Substitutions in a nanobody against an HPt domain-containing protein

The target is an HPt domain-containing protein from Zhongshania: MSQNNKHTPESIDAQLAELQKGYISKLSEKLQAIMVLWNTYTANKNDADELHKLYRAVHSVAGTSAMLNITEVHQICAEIELILLQMLNPEADEISDHTKLHQLFSQLQILRSNHDFKAMPINLNEHLS

The starting nanobody, numbered sequentially along its chain, is: QVQLQESGGGLVQAGGSLRLSCAGSGRTSGIGVMAWFRQAPGKEREFVSSIILNLGVAVYRDSVKGRFTIARDNAANAVYLQMNSLKPEDTAVYYCAAKDSRTGYGYWGQGTQVTVSS

A model of the two together, with the target as the first chain:
């Protein structure tokens, strides 16, 4: 593999860092929007449309956070996403175990309140390799 | 498993345009970024452009910035690369790549030839 790239990796890494910074600046709003969807879902028992909305929001944050190296947000949202996906299965039994979801959403709210979004630098190798 | 299929390559005169497409099939729901790379004969494969699918934001190699545009087809698991103002140095095999956000596993297509003549 080429050792030195005189012009391209630094510019690309700078673009990736700017994307990361832009995402972080909006992440508190995104997490608050997720919290509103969670509260709406719990208030509107068994509403499949609200569950789909919540799933989509969580899925988006989980994926983007993984790609932009916001690891703790990714990990919590990925666990939430997996549970929500199981709940969306039309053949699933009615699931009453919301205890884990409440715990995960509480963890997410703590991250949001502390505004402590640990973000590791991204480079081209991590972006696609 | 994700399979990627490129299309849209060909021969074009300098100053012309081409649109490359990359369609993903299989278990694509975890794919978070898609990208184009290229490789000219005797040279190393180099990054051209990428798009973070959920954000719709793109990154470009400096030498193609302003001439190439990567975009997602919102109705399909596909991306395309619009290449304008093509130059002979853009001649290469262009590869589509994708990365799964959860696993970090990367996928590559088989490539499509782009040839830009003077």
């Amino acid at each position: 593999m080429s050792q030195n790239n005189k012009h391209t990796p630094e510019s690309i890494d700078a673009q990736l860092a700017e994307l990361q910074k832009g995402y972080i600046s909006k992440l508190s709003e995104k997490l608050q929007a997720i919290m509103v969807l969670w509260n709406t879902y719990t208030a509107n028992k068994n509403d499949a449309d609200e569950l789909h909305k919540l799933y989509r929001a969580v899925h988006s944050v989980a994926g983007t956070s993984a790609m932009l190296n916001i690891t703790e947000v990714h990990q919590i949202c990925a666990e939430i996403e997996l549970i929500l996906l199981q709940m969306l299965n039309p053949e699933a039994d009615e699931i009453s175990d919301h205890t884990k979801l409440h715990q995960l959403f509480s963890q997410l709210q703590i991250l949001r309140s502390n505004h402590d979004f640990k973000a590791m630098p991204i480079n081209l190798n991590e972006h696609l390799s | 498993q994700v399979q990627l299929q490129e299309s849209g390559g060909g021969l074009v005169q300098a100053g012309g345009s081409l649109r490359l497409s990359c369609a993903g099939s299989g278990r694509t729901s975890g794919i978070g970024v898609m990208a184009w790379f290229r490789q000219a004969p005797g040279k190393e494969r180099e990054f051209v452009s990428s798009i973070i699918l959920n954000l719709g934001v793109a990154v470009y190699r400096d030498s193609v910035k302003g001439r190439f545009t990567i975009a997602r087809d919102n109705a399909a698991n596909a991306v395309y690369l619009q290449m304008n103002s093509l130059k002979p140095e853009d001649t290469a095999v262009y590869y589509c790549a994708a990365k799964d956000s959860r696993t970090g596993y990367g996928y590559w297509g088989q490539g499509t030839q782009v040839t830009v003549s003077s």

All structures here are predictions, and every effect on binding is computed from them rather than measured.

The first variant puts arginine in place of the nanobody's Ser29, lysine in place of Ala35 and serine in place of Ala58. Its predicted binding is far worse than that of the starting design, which remains the incumbent, or best design so far. Ala35 in CDR1 originally rests against target Leu128, while Ser29 and Ala58 only graze target His59 and Gln15. The variant has no reliable pose. A long, charged lysine beside a leucine is a plausible cause, but the substitutions cannot be judged separately.

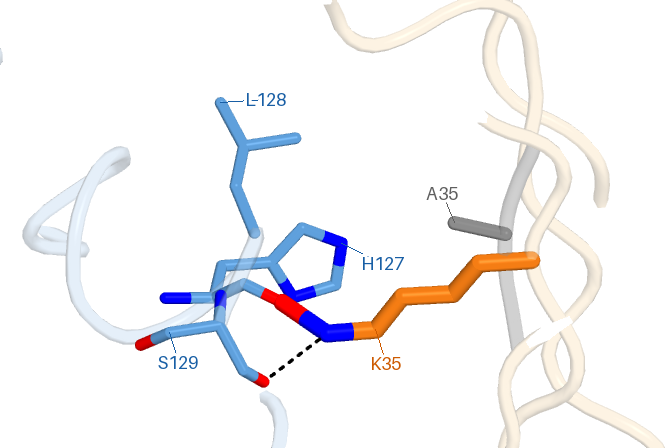
Lysine in place of Ala35 near target His127, Leu128 and Ser129, with the old side chain gray, the new one orange and target residues blue. Throughout, dashed lines are the polar contacts of just the one model drawn; the description keeps to bonds found in a majority of the models.

Next comes isoleucine in place of Val33 in CDR1, and the prediction is reduced binding. Valine fits against target Met67, His127 and Leu128, whereas the isoleucine variant cannot be placed with confidence. Both are hydrophobic and branched, so the site may lack room for an extra carbon.

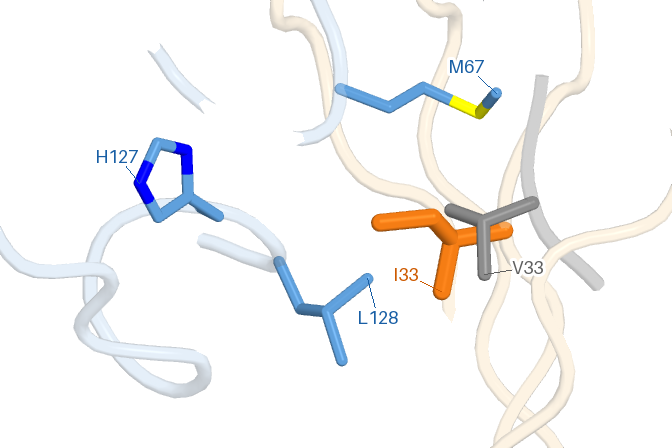
Isoleucine in place of Val33, with target Met67, His127 and Leu128.

Valine in place of Leu55 in CDR2 greatly weakens predicted binding. Leucine lies against target Thr64, and with valine the pose becomes uncertain. Valine is shorter and branches closer to the backbone, so it may not reach the same surface.

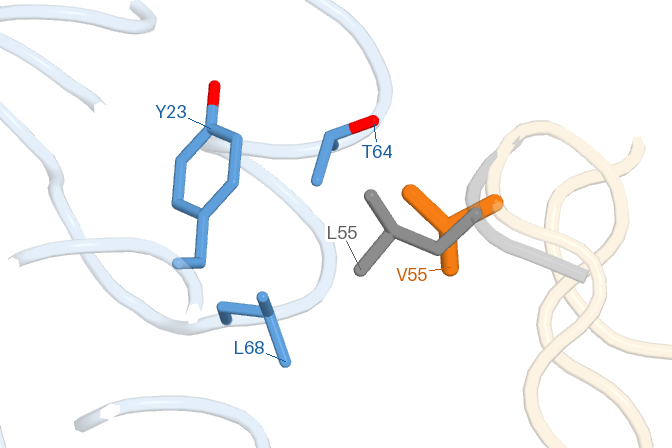
Valine in place of Leu55, with target Tyr23, Thr64 and Leu68.

With aspartate in place of both Ser50 and Asn54, and proline in place of Leu55, modelled binding is weaker than the incumbent's. The original CDR2 residues respectively hydrogen-bond to target His127, hydrogen-bond to the backbone of target Ser60 and rest on target Thr64. No dependable pose shows what replaces those contacts. Burying negative charges or constraining the loop with proline could each contribute.

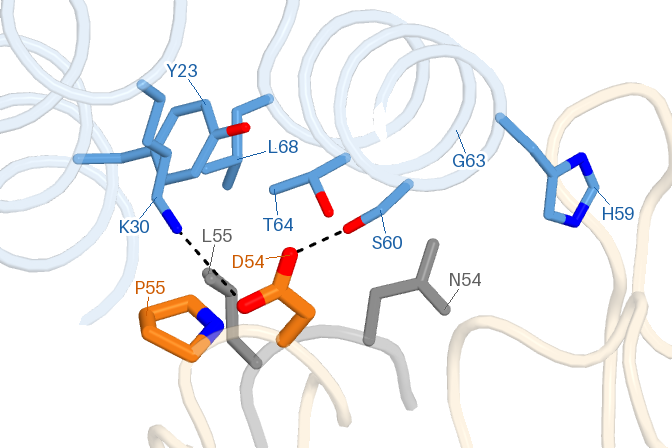
Aspartate in place of Asn54 and proline in place of Leu55, with target residues including Tyr23, Ser60 and Thr64.

The variant with glycine in place of Ala35 is predicted to bind far more tightly and becomes the incumbent. Removing the methyl group leaves little direct contact with target Leu128. However, binder Ala97 now meets that leucine, Ser50 settles against target His127, and Lys99 hydrogen-bonds to the backbone of target Asn125. Binder Phe47 and Val59 lose touch with target Leu128 and Leu16, respectively. The extra room may let the target's C-terminal tail sit more comfortably, so a residue can help by getting out of the way.

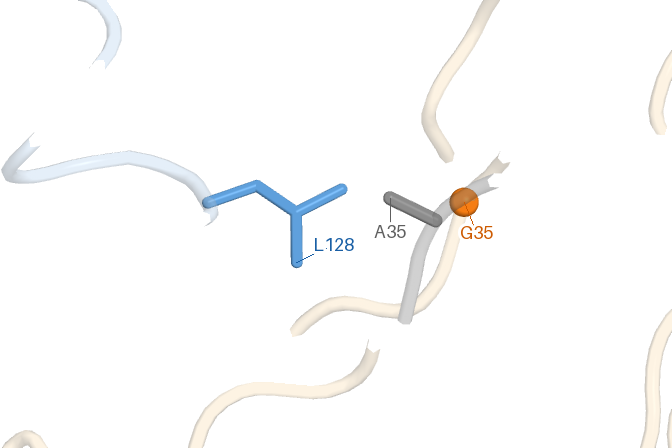
Glycine in place of Ala35, with target Leu128.

For the variant with asparagine in place of Gly106 in CDR3, computed binding is better, and it is carried forward. Glycine has no consistent contact, while asparagine lies against target Ser129 and hydrogen-bonds to its backbone, probably helping to secure the tail. Elsewhere, the backbone of binder Ser29 bonds to target His59 and Val59 regains target Leu16, although Lys99 gives up target Asn125 and Leu128.

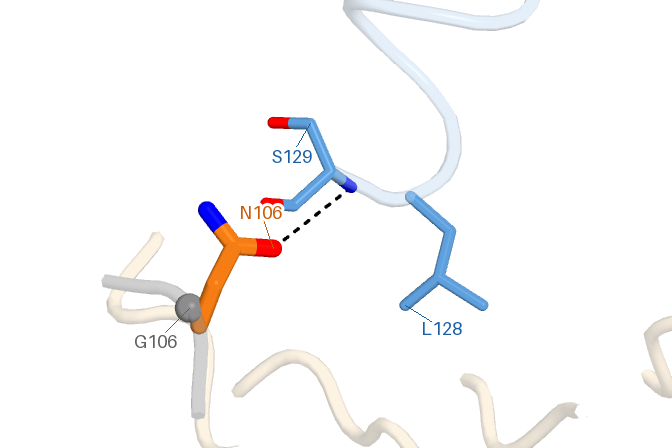
Asparagine in place of Gly106, with target Leu128 and Ser129.

For aspartate in place of the new Asn106, the prediction is essentially unchanged binding, so asparagine stays. Aspartate keeps the contacts with target Ser129 and adds hydrogen bonding to the serine itself. Binder Lys99 gains contact with target His127 and Leu128 but loses its bond to the Glu126 backbone. These similarly shaped polar residues seem to serve equally well, and added hydrogen bonding need not bring a net gain.

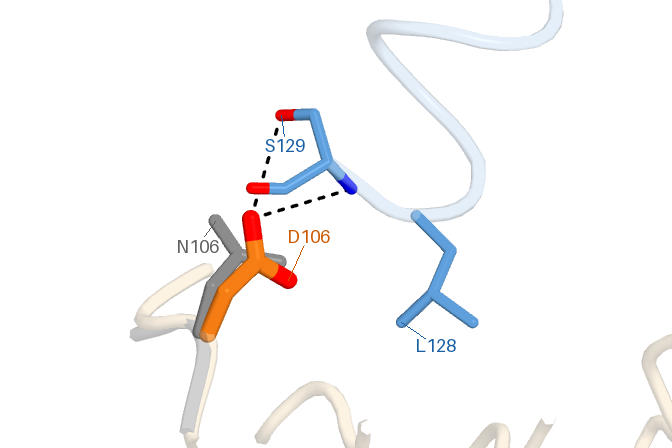
Aspartate in place of Asn106, with target Leu128 and Ser129.

Tyrosine in place of Val57 in CDR2 weakens predicted binding. It preserves valine's contact with target Leu19 and adds a hydrogen bond to target Lys26, so the contacts do not explain the loss.

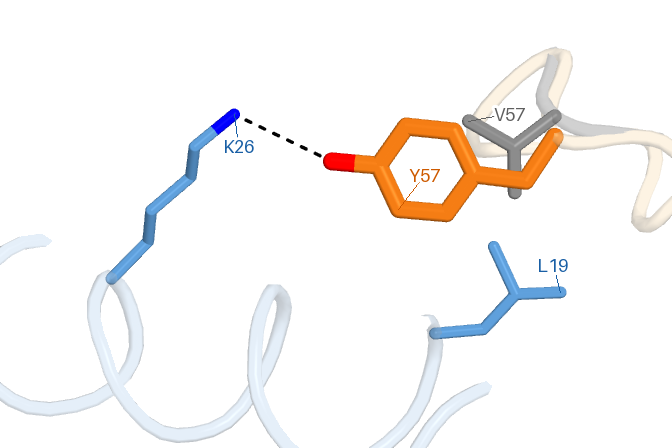
Tyrosine in place of Val57, with target Leu19 and Lys26.

With aspartate in place of Gly32, leucine in place of Ser50 and valine in place of Leu55, binding is expected to be far weaker. In the incumbent, Gly32 skims target Met67, Ser50 bonds to target His127, and Leu55 lies against target Tyr23 and Thr64. The variant's pose is unresolved. Leucine cannot supply serine's hydrogen bond, and Val55 is already unfavorable alone, but each substitution's share is unknown.

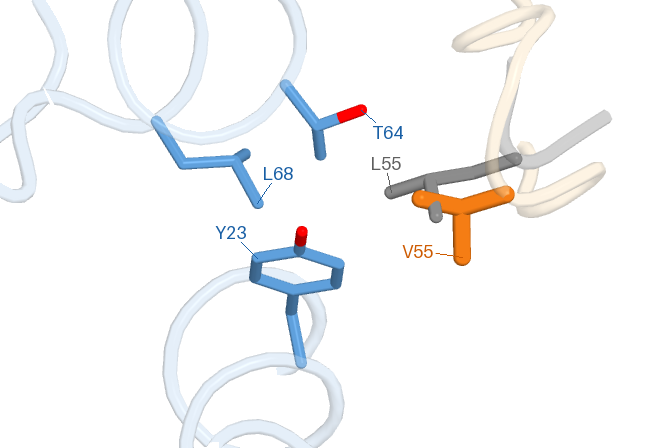
Valine in place of Leu55, with target Tyr23, Thr64 and Leu68.

The variant with proline in place of Gly35 is predicted to bind far less tightly than the incumbent. Glycine only brushes target Leu128, and proline yields no trustworthy pose. Its ring may refill the space that glycine opens, or distort the nanobody's backbone.

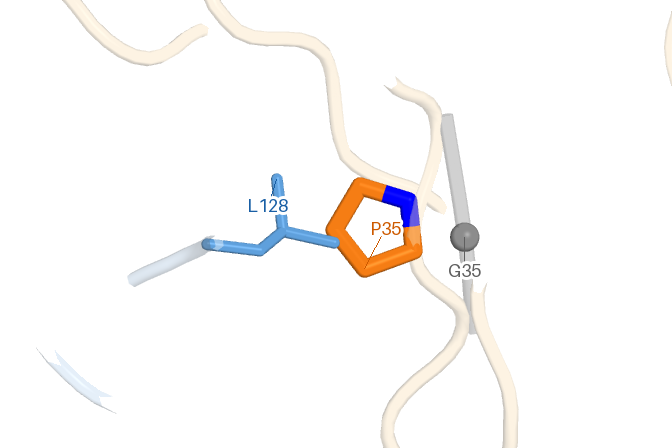
Proline in place of Gly35, laid onto the earlier design's pose, with target Leu128.

For the variant with aspartate in place of Val33, modelled binding is far worse. Valine's fit against target Met67, His127 and Leu128 gives way to an uncertain pose. A charged group probably pays heavily for shedding water in this largely nonpolar site. Together with the isoleucine result, this suggests that both size and hydrophobicity matter.

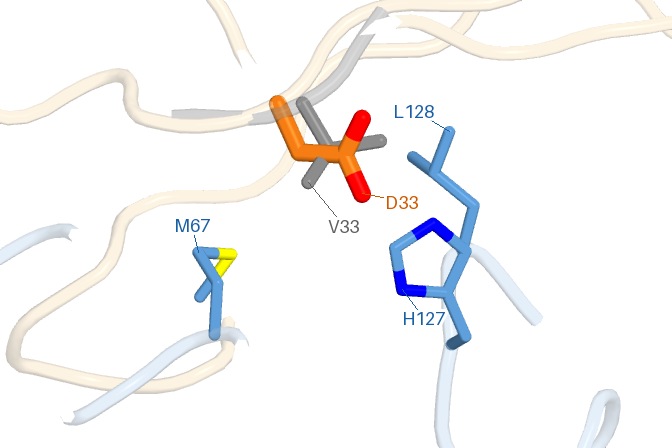
Aspartate in place of Val33, with target Met67, His127 and Leu128.

Next is glycine in place of Ser50, and the prediction is sharply reduced binding. Serine both touches and hydrogen-bonds to target His127, and without its side chain the complex cannot be modelled reliably. This isolated substitution suggests that the small hydroxyl side chain matters, consistent with the variants containing aspartate or leucine here.

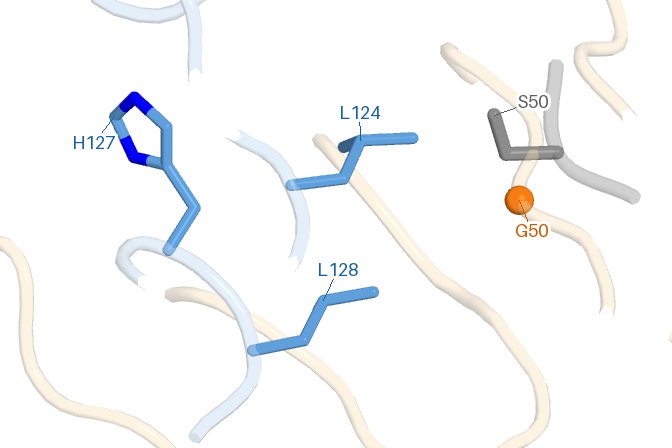
Glycine in place of Ser50, with target Leu124, His127 and Leu128.

Glycine in place of Asn54, proline in place of Ala58 and leucine in place of Gly104 together improve predicted binding, and all are carried forward. Position 54 trades a hydrogen bond to target Thr64 for glancing contact with Ser60 and Thr64. Binder Pro58 grazes target Gln15, where alanine also brushes Leu19. In CDR3, Leu104 just reaches target Met67 from a position with no lasting contact before, while binder Val59 loses target Leu16. These contacts do not account for the gain. Altered loop shape might, but no single substitution can take credit.

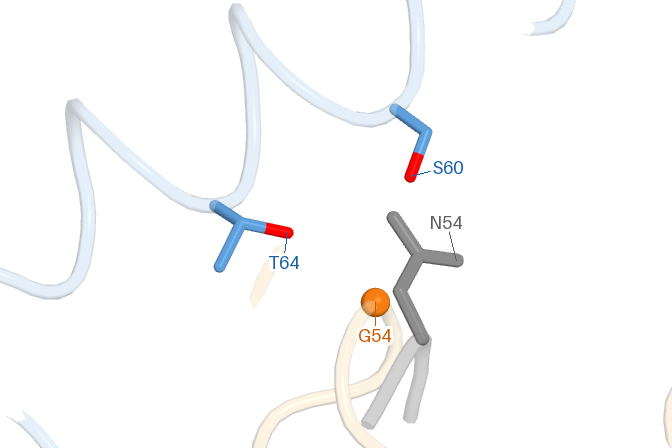
Glycine in place of Asn54, with target Ser60 and Thr64.

With phenylalanine in place of Ile52 in CDR2, computed binding is weaker than the incumbent's. Isoleucine sits against target Leu68 and His127, and the aromatic ring additionally reaches target Leu16, Leu19 and Met67. The wider contact does not explain the loss, though the ring may crowd a space that isoleucine already fills.

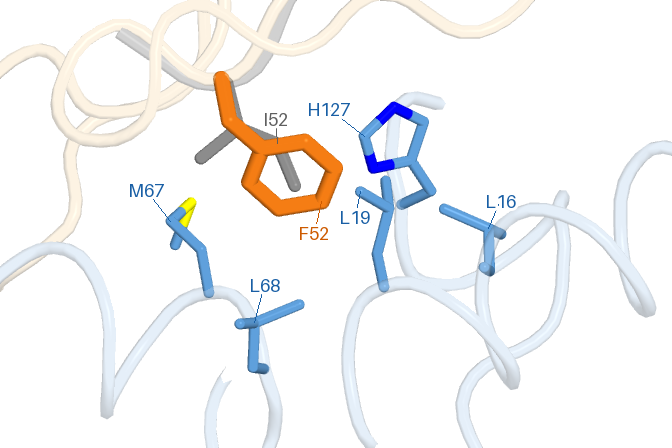
Phenylalanine in place of Ile52, with target Leu16, Leu19, Met67, Leu68 and His127.

The variant with tryptophan in place of Ala97 in CDR3 is expected to bind less tightly. Alanine meets target Leu128, and tryptophan meets His127 as well. Binder Lys99 moves its hydrogen bonding from the backbone of target Glu126 to that of Leu128 and Ser129. Binder Ser50 no longer rests on target His127, and Asn106 loses its bond to the target's Ser129 backbone. The bulky ring appears to disturb how its neighbors hold the tail.

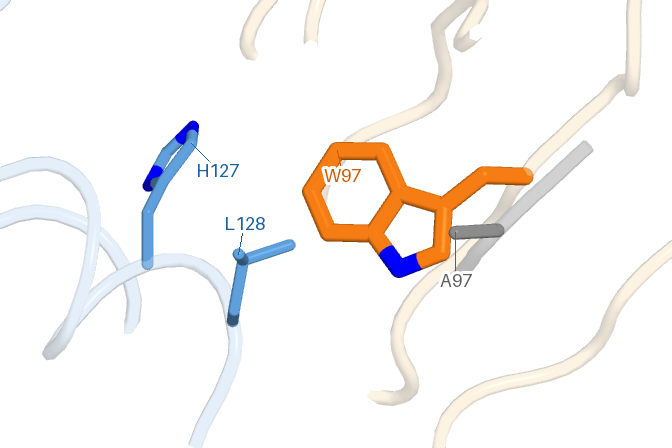
Tryptophan in place of Ala97, with target His127 and Leu128.

For the variant with lysine in place of Gly54, predicted binding is worse. Either residue only skims target Ser60 and Thr64, and binder Asp62 gains contact with target His7, so the contacts offer no clear reason. The loop may prefer a backbone shape that glycine adopts more easily.

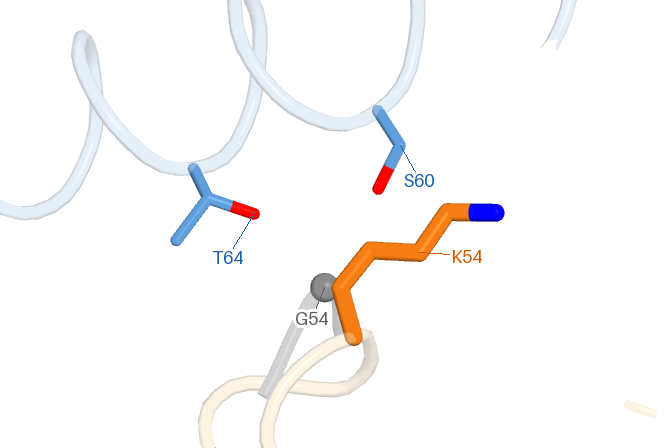
Lysine in place of Gly54, with target Ser60 and Thr64.

For glutamate in place of Gly32 in CDR1, the prediction is greatly reduced binding. Glycine lightly touches target Met67, whereas glutamate hydrogen-bonds to target His102 in a shifted pose. Binder Ser29 loses its bond to target His59, and Asn106 loses its hold on target Ser129. The new bond apparently cannot repay that displacement.

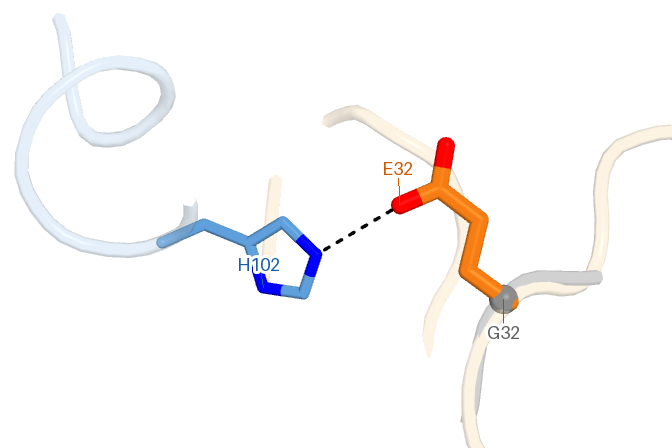
Glutamate in place of Gly32, with target His102 and the old binder laid onto the new pose.

Isoleucine in place of Gly32 greatly weakens modelled binding. It presses against target Gly63 and Met67, and binder Lys99 gains contact with target His127 and Leu128, but Asn106 loses its bond to the target's Ser129 backbone. Since charged and hydrophobic replacements both fare poorly, this position probably needs glycine's small size or backbone freedom.

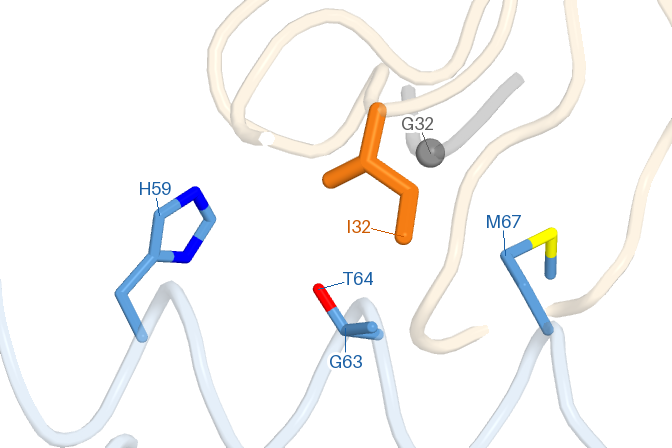
Isoleucine in place of Gly32, with target His59, Gly63, Thr64 and Met67.

The best design overall carries Gly35, Gly54, Pro58, Leu104 and Asn106. Its interface is modelled with confidence, and it is predicted to bind far better than the starting nanobody. Its sequence is: QVQLQESGGGLVQAGGSLRLSCAGSGRTSGIGVMGWFRQAPGKEREFVSSIILGLGVPVYRDSVKGRFTIARDNAANAVYLQMNSLKPEDTAVYYCAAKDSRTLYNYWGQGTQVTVSS

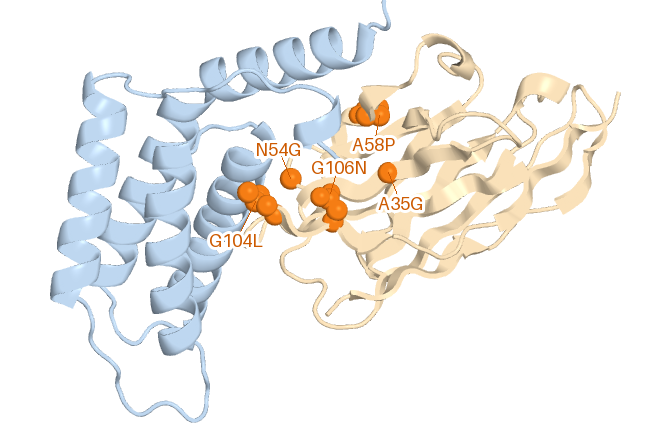
The whole final complex, with the target pale blue, the binder pale orange and side chains that differ from the start as orange spheres.

The predictions favor a binder that cradles the target's tail, from His127 to Ser129, with mostly small side chains. On the nanobody, that means glycine at 35 and alanine at 97 to leave room, valine at 33 for a close hydrophobic fit, serine at 50 to bond with target His127, and asparagine or aspartate at 106 to bond with target Ser129. Against the target's helices they favor the aliphatic binder residues Ile52, Leu55 and Val57. Framework residues Phe37, Phe47, Tyr60, Asp62 and Trp108 and CDR3's Lys99 also contact the target, though alternatives are untested.

Glycine is preferred at binder position 32, and over lysine at 54, while Pro58 and Leu104 are supported only in combination with Gly54. The predictions argue against adding bulk at 32, 33, 35, 52, 57 or 97, placing a negative charge at 32 or 33, shortening Leu55 to valine, or removing the side chain of Ser50. Against this target, a larger residue often touches more and is still predicted to bind worse.